# Side-chain changes in a nanobody against UPF0235 protein DRH90_22000

The nanobody covers a largely helical surface of the bacterial UPF0235 protein DRH90_22000, along with the protein's C-terminal tail and a short stretch of strand. All structures here are models, and the effects on binding are computed estimates that no experiment has tested.

Target sequence: MLKIDADKIGLKFNIYVQPRSSRNQVVGLHGDALKVKIKAPPVEGAANKMCIAVLAKALNVPKSAVEIVSGHSARTKRLLIQTARVDDTDKEIKRIKMAIRSLGSAQK

Starting nanobody: QVQLQESGGGLVQAGGSLRLSCAASGSSYRILLAGWYRQAPGKQREFVAISHEGETAYAGSVKGRFTISRDNAKNTVYLQMNSLEPEDTAVYYCNVILSRQSYWGQGTQVTVSA

A model of the two together, with the target as the first chain:
Amino acid sequence: MLKIDADKIGLKFNIYVQPRSSRNQVVGLHGDALKVKIKAPPVEGAANKMCIAVLAKALNVPKSAVEIVSGHSARTKRLLIQTARVDDTDKEIKRIKMAIRSLGSAQK
Amino acid sequence: QVQLQESGGGLVQAGGSLRLSCAASGSSYRILLAGWYRQAPGKQREFVAISHEGETAYAGSVKGRFTISRDNAKNTVYLQMNSLEPEDTAVYYCNVILSRQSYWGQGTQVTVSA
Repeated sequence: MLKIDADKIGLKFNIYVQPRSSRNQVVGLHGDALKVKIKAPPVEGAANKMCIAVLAKALNVPKSAVEIVSGHSARTKRLLIQTARVDDTDKEIKRIKMAIRSLGSAQK
Repeated sequence: QVQLQESGGGLVQAGGSLRLSCAASGSSYRILLAGWYRQAPGKQREFVAISHEGETAYAGSVKGRFTISRDNAKNTVYLQMNSLEPEDTAVYYCNVILSRQSYWGQGTQVTVSA
């Protein structure tokens, strides 16, 4: 089950990254992490930048709100979606949490 | 290829109601998450309403007046807007997640006159 930690700064959750894929896309779960395929090769920073772009677009947040807080060189990364600077922070947290859960849900 | 068709906008007097629709076509997947956003002239796009698996959330400015709903058989999401105020005037956009991708409609104008 996808685990999302929320506080006043924002939302934290894990992703599992598969580089050198044919497409940039979220593909469900890997354990308790959101599985993300990216086209980037394992070049310093390229994979991380692409993960940020993919998630920012999928969650409808600016790239500057998406931060990798740990696992920069690992396949499993911990992300922070910053919400501290928006009006009505509680509603934004709820919206983003719903979007993350939706991206992790299987569809048949 | 997924396409979103928005409809239901227009001109209405303050206190009136409108129902926006956003129908998804070109996919065998149902809408999993649906949302409405709006952008007034000179302002940033703002969140209005969102729905996922029966759970909903609303912006404070529209709570109690707007209701998001959906018809899964038609793969369509709705925004019922009641007690409209001039401050609700904006272009309204639907946003959906299906097949793990996010899609945006082209927008529909809502104008509320005093």

Each design makes one change to the current lead, initially the starting nanobody, and is compared with that lead. Residues are numbered sequentially along each chain, without an antibody numbering scheme.

## 1. Binder Arg100 to Lys

Changing Arg100 to Lys in CDR3 is predicted to be tolerated, with no clear gain. The arginine rests against target Val27 and Gly28. Lysine is also long and positive, but the model cannot place it reliably, so the structural basis is uncertain. The starting nanobody remains the lead.

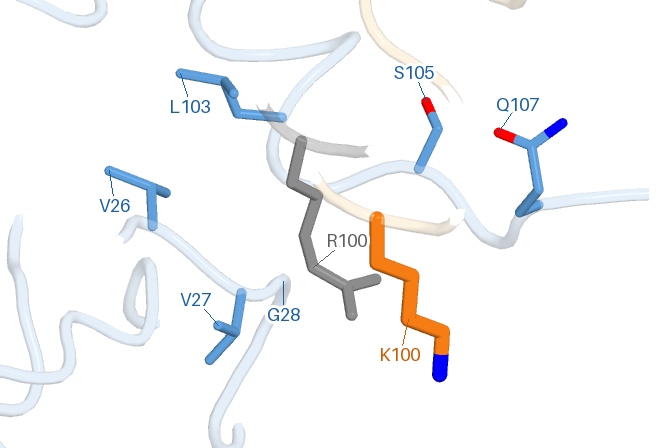
Binder Arg100 to Lys near target Val27 and Gly28, with the old side chain in gray, the new one in orange and target residues in blue. Dashes in these pictures mark polar contacts in a single prediction; the discussion ignores those that don't recur across predictions.

## 2. Binder Ser102 to Asn

Computed binding goes up when CDR3 Ser102 changes to Asn. Serine only grazes target Lys57 and Ala58, whereas the longer amide hydrogen-bonds to the Ala58 backbone. Hydrogen bonds also appear from binder Asn95 to target Asn60 and from binder Arg100 to the target Leu103 backbone, suggesting a better-seated loop. This design becomes the current lead.

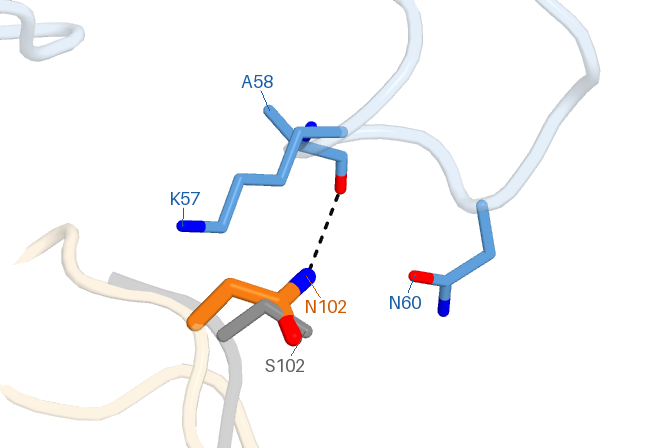
Binder Ser102 to Asn beside target Lys57, Ala58 and Asn60.

## 3. Binder Glu55 to Arg

Glu55 to Arg, in CDR2, is predicted to be damaging. Glutamate lies against target Lys94 and Met98 and forms a salt bridge with the lysine. Arginine gives up these contacts and brings a positive charge close to target Arg101, a likely source of repulsion on this basic helix. Glu55 stays.

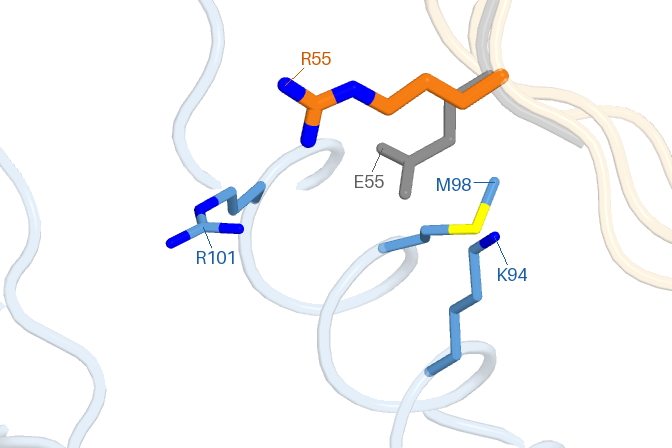
Binder Glu55 to Arg among target Lys94, Met98 and Arg101.

## 4. Binder Thr56 to Trp

With CDR2 Thr56 changed to Trp, computed binding holds steady. Either residue hydrogen-bonds to target Lys94 through its backbone, which may explain the indifference to size. Binder Glu55 loses its packing and salt bridge with Lys94 at no evident net cost, hinting that repulsion contributes to the result in design 3. The lead keeps Thr56.

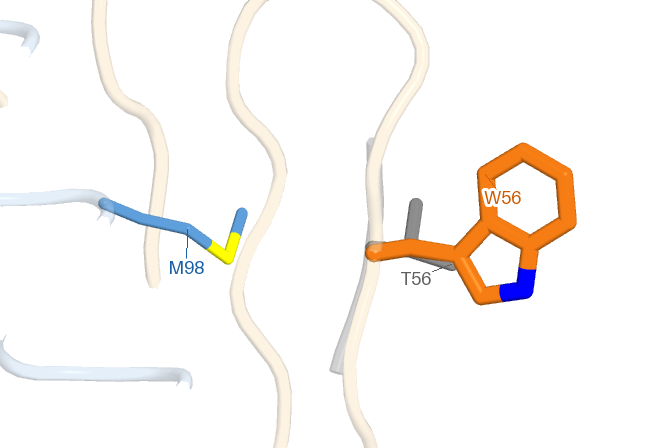
Binder Thr56 to Trp near target Met98.

## 5. Binder Arg100 to Ser

Computed binding goes down on changing Arg100 to Ser. Serine preserves the hydrogen bonds to the backbone of target Leu103 and Ser105, but not the packing along target Val26, Val27 and Gly28. Binder Ile97 gains contact with target Ser102, while binder Asn95 loses its bond to target Asn60. Serine appears too short to fill the site, and is not adopted.

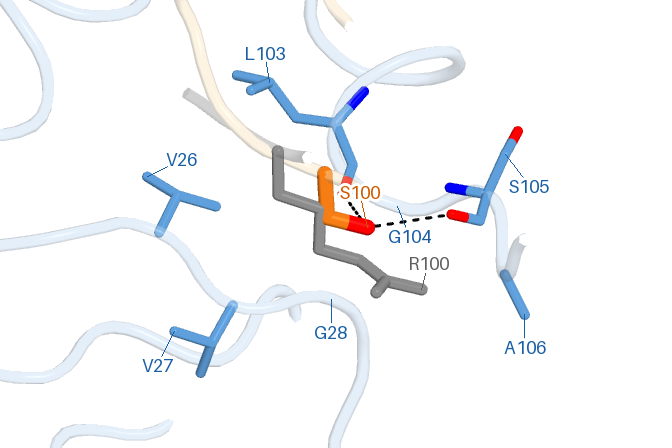
Binder Arg100 to Ser beside target Val26 to Gly28 and Leu103 to Ala106.

## 6. Binder Leu32 to Phe

Replacing CDR1 Leu32 with Phe is predicted to be damaging. Leucine touches target Gln107, and the ring extends this contact to target Ser102 and Ser105. These neighbors are all polar, so the extra contact may amount to covering groups that phenylalanine cannot hydrogen-bond with. The lead is unchanged.

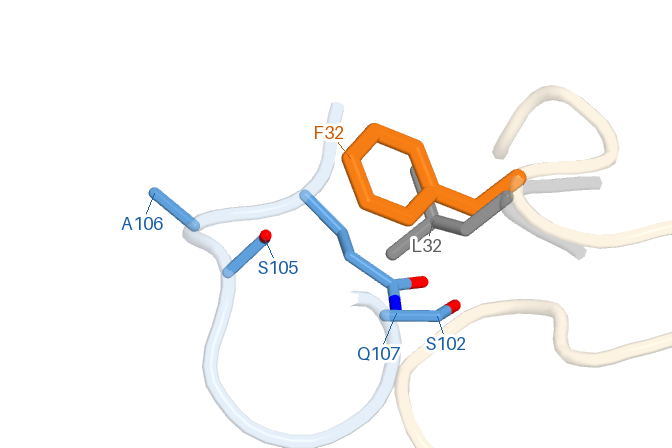
Binder Leu32 to Phe near target Ser102, Ser105 and Gln107.

## 7. Binder Leu32 to Ser

Leu32 to Ser is predicted to be advantageous. Packing on target Gln107 gives way to a hydrogen bond with target Ser102, and binder Arg30 gains a main-chain bond with target Lys108. Binder Tyr29, His52 and Ser99 lose contacts with target Lys108, Met98 and Gln107, respectively. On balance, a small hydroxyl seems to suit this polar patch better than a hydrocarbon. This design is the new lead.

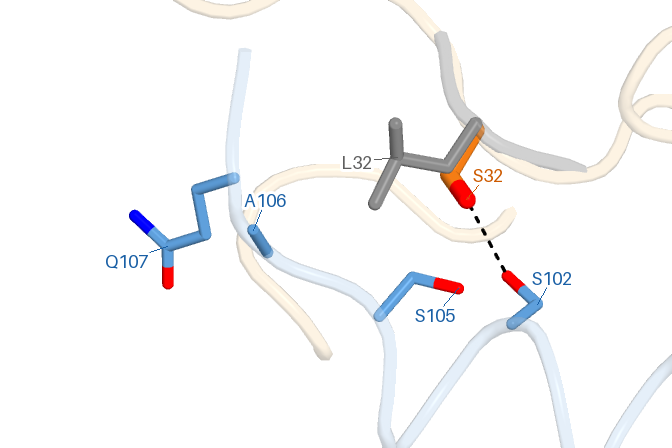
Binder Leu32 to Ser near target Ser102, Ser105 and Gln107.

## 8. Binder Arg100 to Leu

Changing Arg100 to Leu sends computed binding sharply down. In the current lead, arginine lies along target Val26 to Gly28, Leu103 and Gln107, and hydrogen-bonds to Gln107 and the backbone of Leu103 and Ser105. Leucine retains only the packing on Val27 and Leu103, and its inability to hydrogen-bond probably explains much of the drop. Elsewhere, the bond between binder Arg30 and target Lys108 disappears, and binder Lys63 approaches the like-charged target Lys91. Arg100 stays.

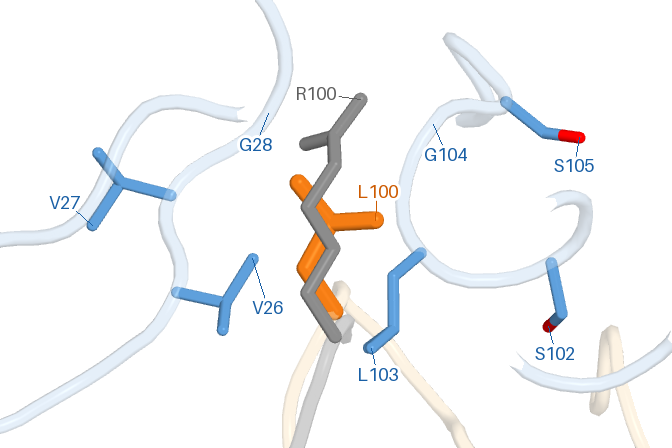
Binder Arg100 to Leu beside target Val26 to Gly28 and Ser102 to Ser105.

## 9. Binder Arg100 to Ser, with Ser32 present

Arg100 to Ser, now made in the lead carrying Ser32, is again predicted to be damaging. Of arginine's contacts, only the hydrogen bond to the target Leu103 backbone survives, and binder Arg30 loses its bond to target Lys108. A new bond from binder Gln101 to the target Val26 backbone apparently cannot compensate. Position 100 seems to need bulk as well as polarity, and the change is dropped.

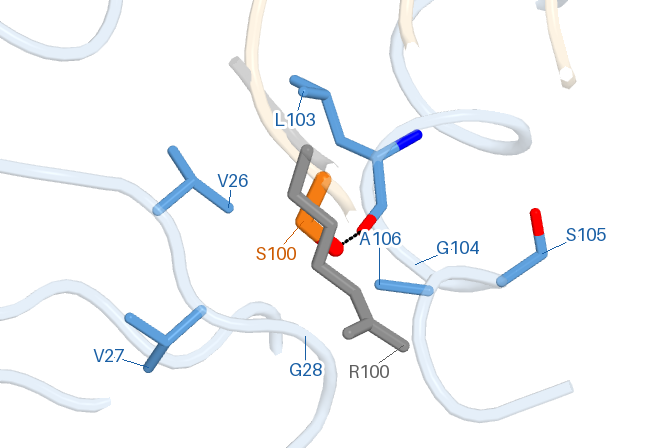
Binder Arg100 to Ser, in the Ser32 background, near target Val26 to Gly28 and Leu103 to Ala106.

## 10. Binder His52 to Gln

Computed binding goes down with His52 changed to Gln in CDR2. Histidine sits against target Arg101 and Ser102, while glutamine contacts only the serine. A flat ring may lie against the arginine more readily than a flexible amide does. The lead retains His52.

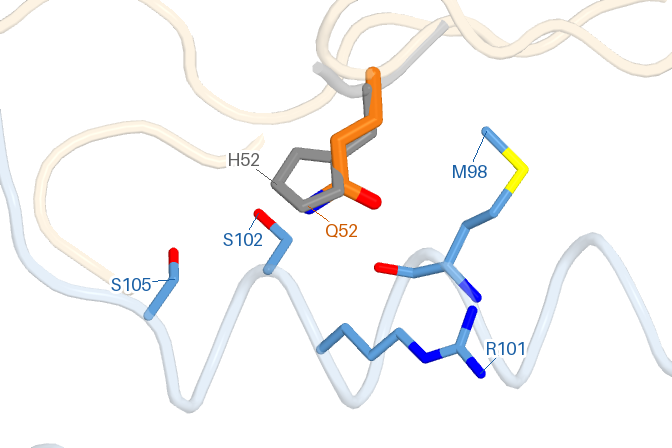
Binder His52 to Gln near target Met98, Arg101 and Ser102.

## 11. Binder Ser32 to Asn

Ser32 to Asn is predicted to be tolerated. Asparagine keeps a hydrogen bond to target Ser102, packs against it, and also bonds to its backbone and to target Ser105. These gains may be offset elsewhere: binder Ile97 and Arg100 lose packing on target Ala99 and Leu103, respectively, and binder Lys63 nears target Lys91. With no net advantage, Ser32 stays.

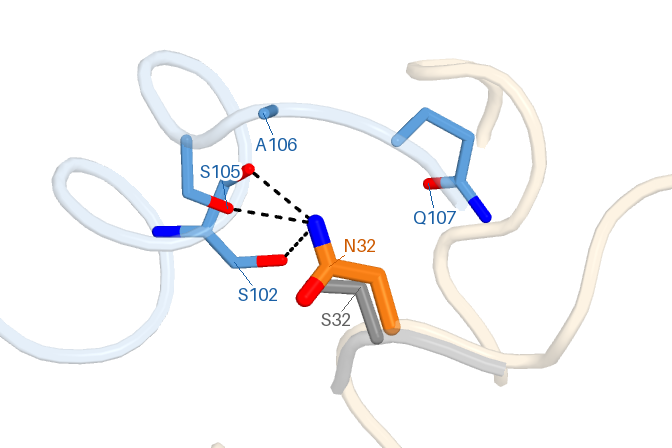
Binder Ser32 to Asn beside target Ser102, Ser105 and Gln107.

## 12. Binder Arg100 to His

When Arg100 changes to His, computed binding goes up markedly. Histidine keeps the packing on target Val26 to Gly28 and the hydrogen bonds to the Leu103 and Ser105 backbone. It trades arginine's packing on Leu103 and contacts with Gln107 for packing on Ser105 and Ala106.

Along the target's tail, binder Tyr29 gains contact with Ala106 and Lys108, and the main-chain bond of binder Arg30 shifts from Lys108 to Gln107. The compact ring plausibly supplies both bulk and hydrogen bonding while letting the tail settle against CDR1. This design becomes the current lead.

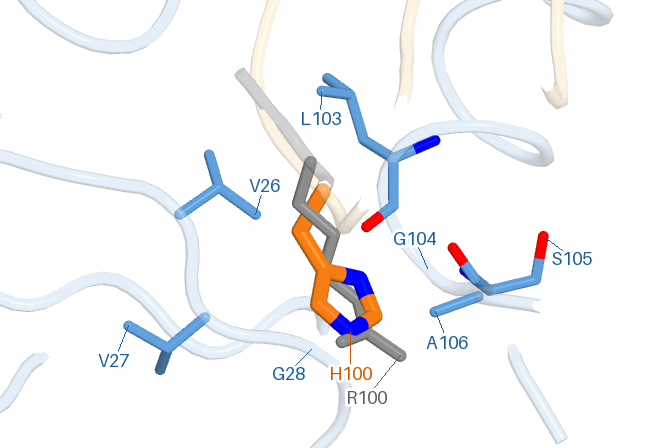
Binder Arg100 to His between target Val26 to Gly28 and Leu103 to Ala106.

## 13. Binder Ser28 to Gly

Ser28 to Gly, in CDR1, leaves computed binding essentially level. Serine only brushes target Lys108, and glycine is similarly peripheral to target Gln107 and Lys108, so there is probably little to lose. Binder Tyr29 ceases to pack on Gln107 without an evident penalty. The lead is unchanged.

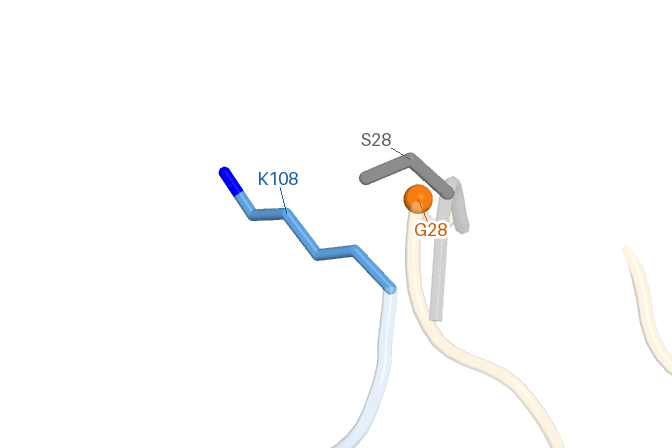
Binder Ser28 to Gly near target Lys108.

## 14. Binder Arg30 to Ile

Changing CDR1 Arg30 to Ile is predicted to be tolerated. The main-chain hydrogen bond with target Gln107 persists, while arginine's bond to the target Lys108 backbone is replaced by packing against that residue. This position seems to act largely through its backbone. Arg30 is kept.

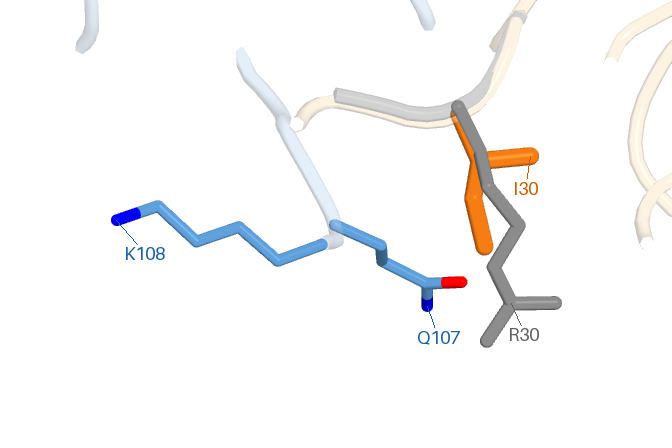
Binder Arg30 to Ile beside target Gln107 and Lys108.

## 15. Binder His52 to Tyr

Computed binding is little altered by His52 to Tyr. In the current lead, histidine contacts target Met98, Arg101 and Ser102, and tyrosine does the same. Together with the glutamine result, this suggests that an aromatic ring suits this part of the helix. His52 remains.

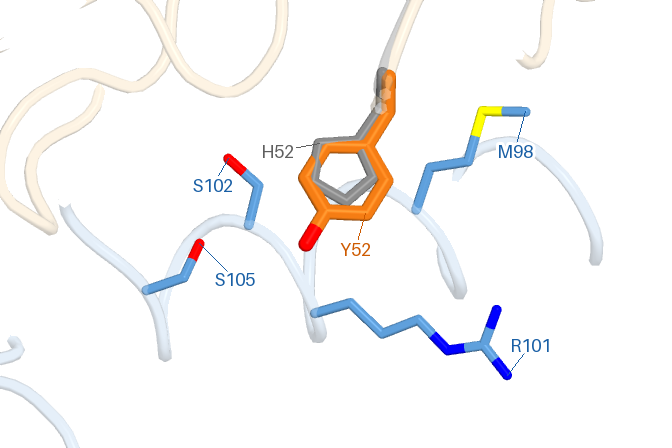
Binder His52 to Tyr against target Met98, Arg101 and Ser102.

## 16. Binder Asn102 to Gln

Lengthening Asn102 to Gln is predicted to be damaging. Both residues pack on target Ala58 and hydrogen-bond to target Asn60, but glutamine bonds to the backbone of Lys57 instead of Ala58. Binder Gln101 gains contact with target Gln25 as binder His100 loses contact with target Val26. The extra methylene may nudge CDR3 out of its preferred position. The lead keeps Asn102.

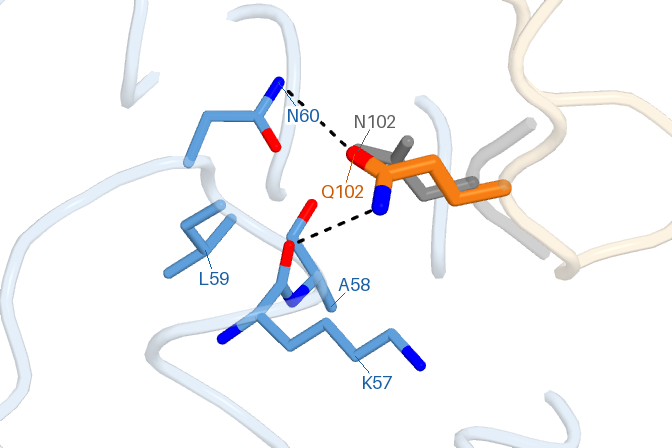
Binder Asn102 to Gln near target Lys57, Ala58 and Asn60.

## 17. Binder Leu33 to Val

Computed binding goes down steeply when CDR1 Leu33 changes to Val. Leucine nestles against target Met98, Ala99 and Ser102, and its backbone hydrogen-bonds to Ser102. The shorter, β-branched valine may fail to reach this patch, but its placement is too uncertain to show which contacts are lost. Leu33 stays.

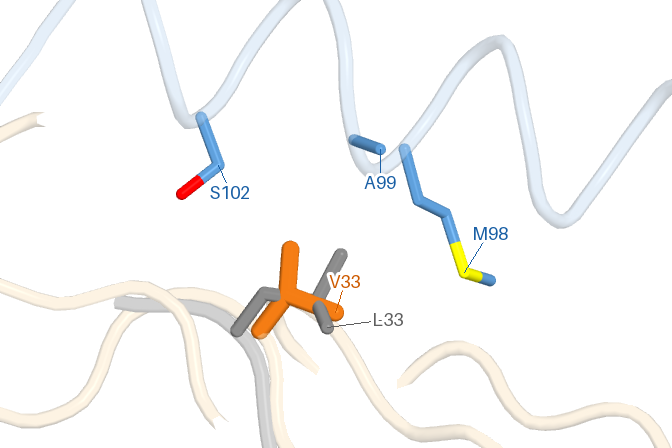
Binder Leu33 to Val beside target Met98, Ala99 and Ser102.

## The resulting nanobody

Design 12 is the best overall, combining Ser102 to Asn, Leu32 to Ser and Arg100 to His. Its computed binding is far above that of the starting nanobody, and its interface is modeled with confidence.

Final sequence: QVQLQESGGGLVQAGGSLRLSCAASGSSYRISLAGWYRQAPGKQREFVAISHEGETAYAGSVKGRFTISRDNAKNTVYLQMNSLEPEDTAVYYCNVILSHQNYWGQGTQVTVSA

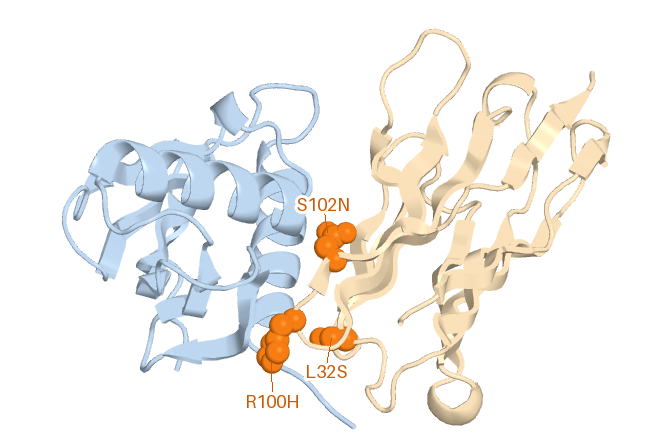
The whole final complex, with the target in pale blue, the binder in pale orange and side chains that differ from the start as orange spheres.

## What the predictions favor for this target

On the target helix spanning Lys91 to Leu103, the predictions favor leucine at binder position 33 and a ring, His or Tyr, at 52. Binder Phe47, Ile50 and Ile97 also pack on this helix, and Tyr37 hydrogen-bonds to target Arg95 and Asn60, although none of them is varied here.

In CDR3, position 100 is predicted to do best with histidine, which both packs on the target's Val26 to Gly28 strand and hydrogen-bonds to the backbone of Leu103 and Ser105. Binder position 102 favors asparagine, whose length suits target Ala58 and Asn60. In CDR1, position 32 favors a small polar residue, Ser or Asn, that can bond to target Ser102. Binder positions 28, 30 and 56, which are peripheral or make backbone contacts, accept the changes tried without a predicted gain.

The changes to avoid in the binder, according to the models, are a positive charge at 55 near target Arg101, large hydrophobic residues at 32, Ser or especially Leu at 100, Gln at 52 or 102, and shortening Leu33 to Val.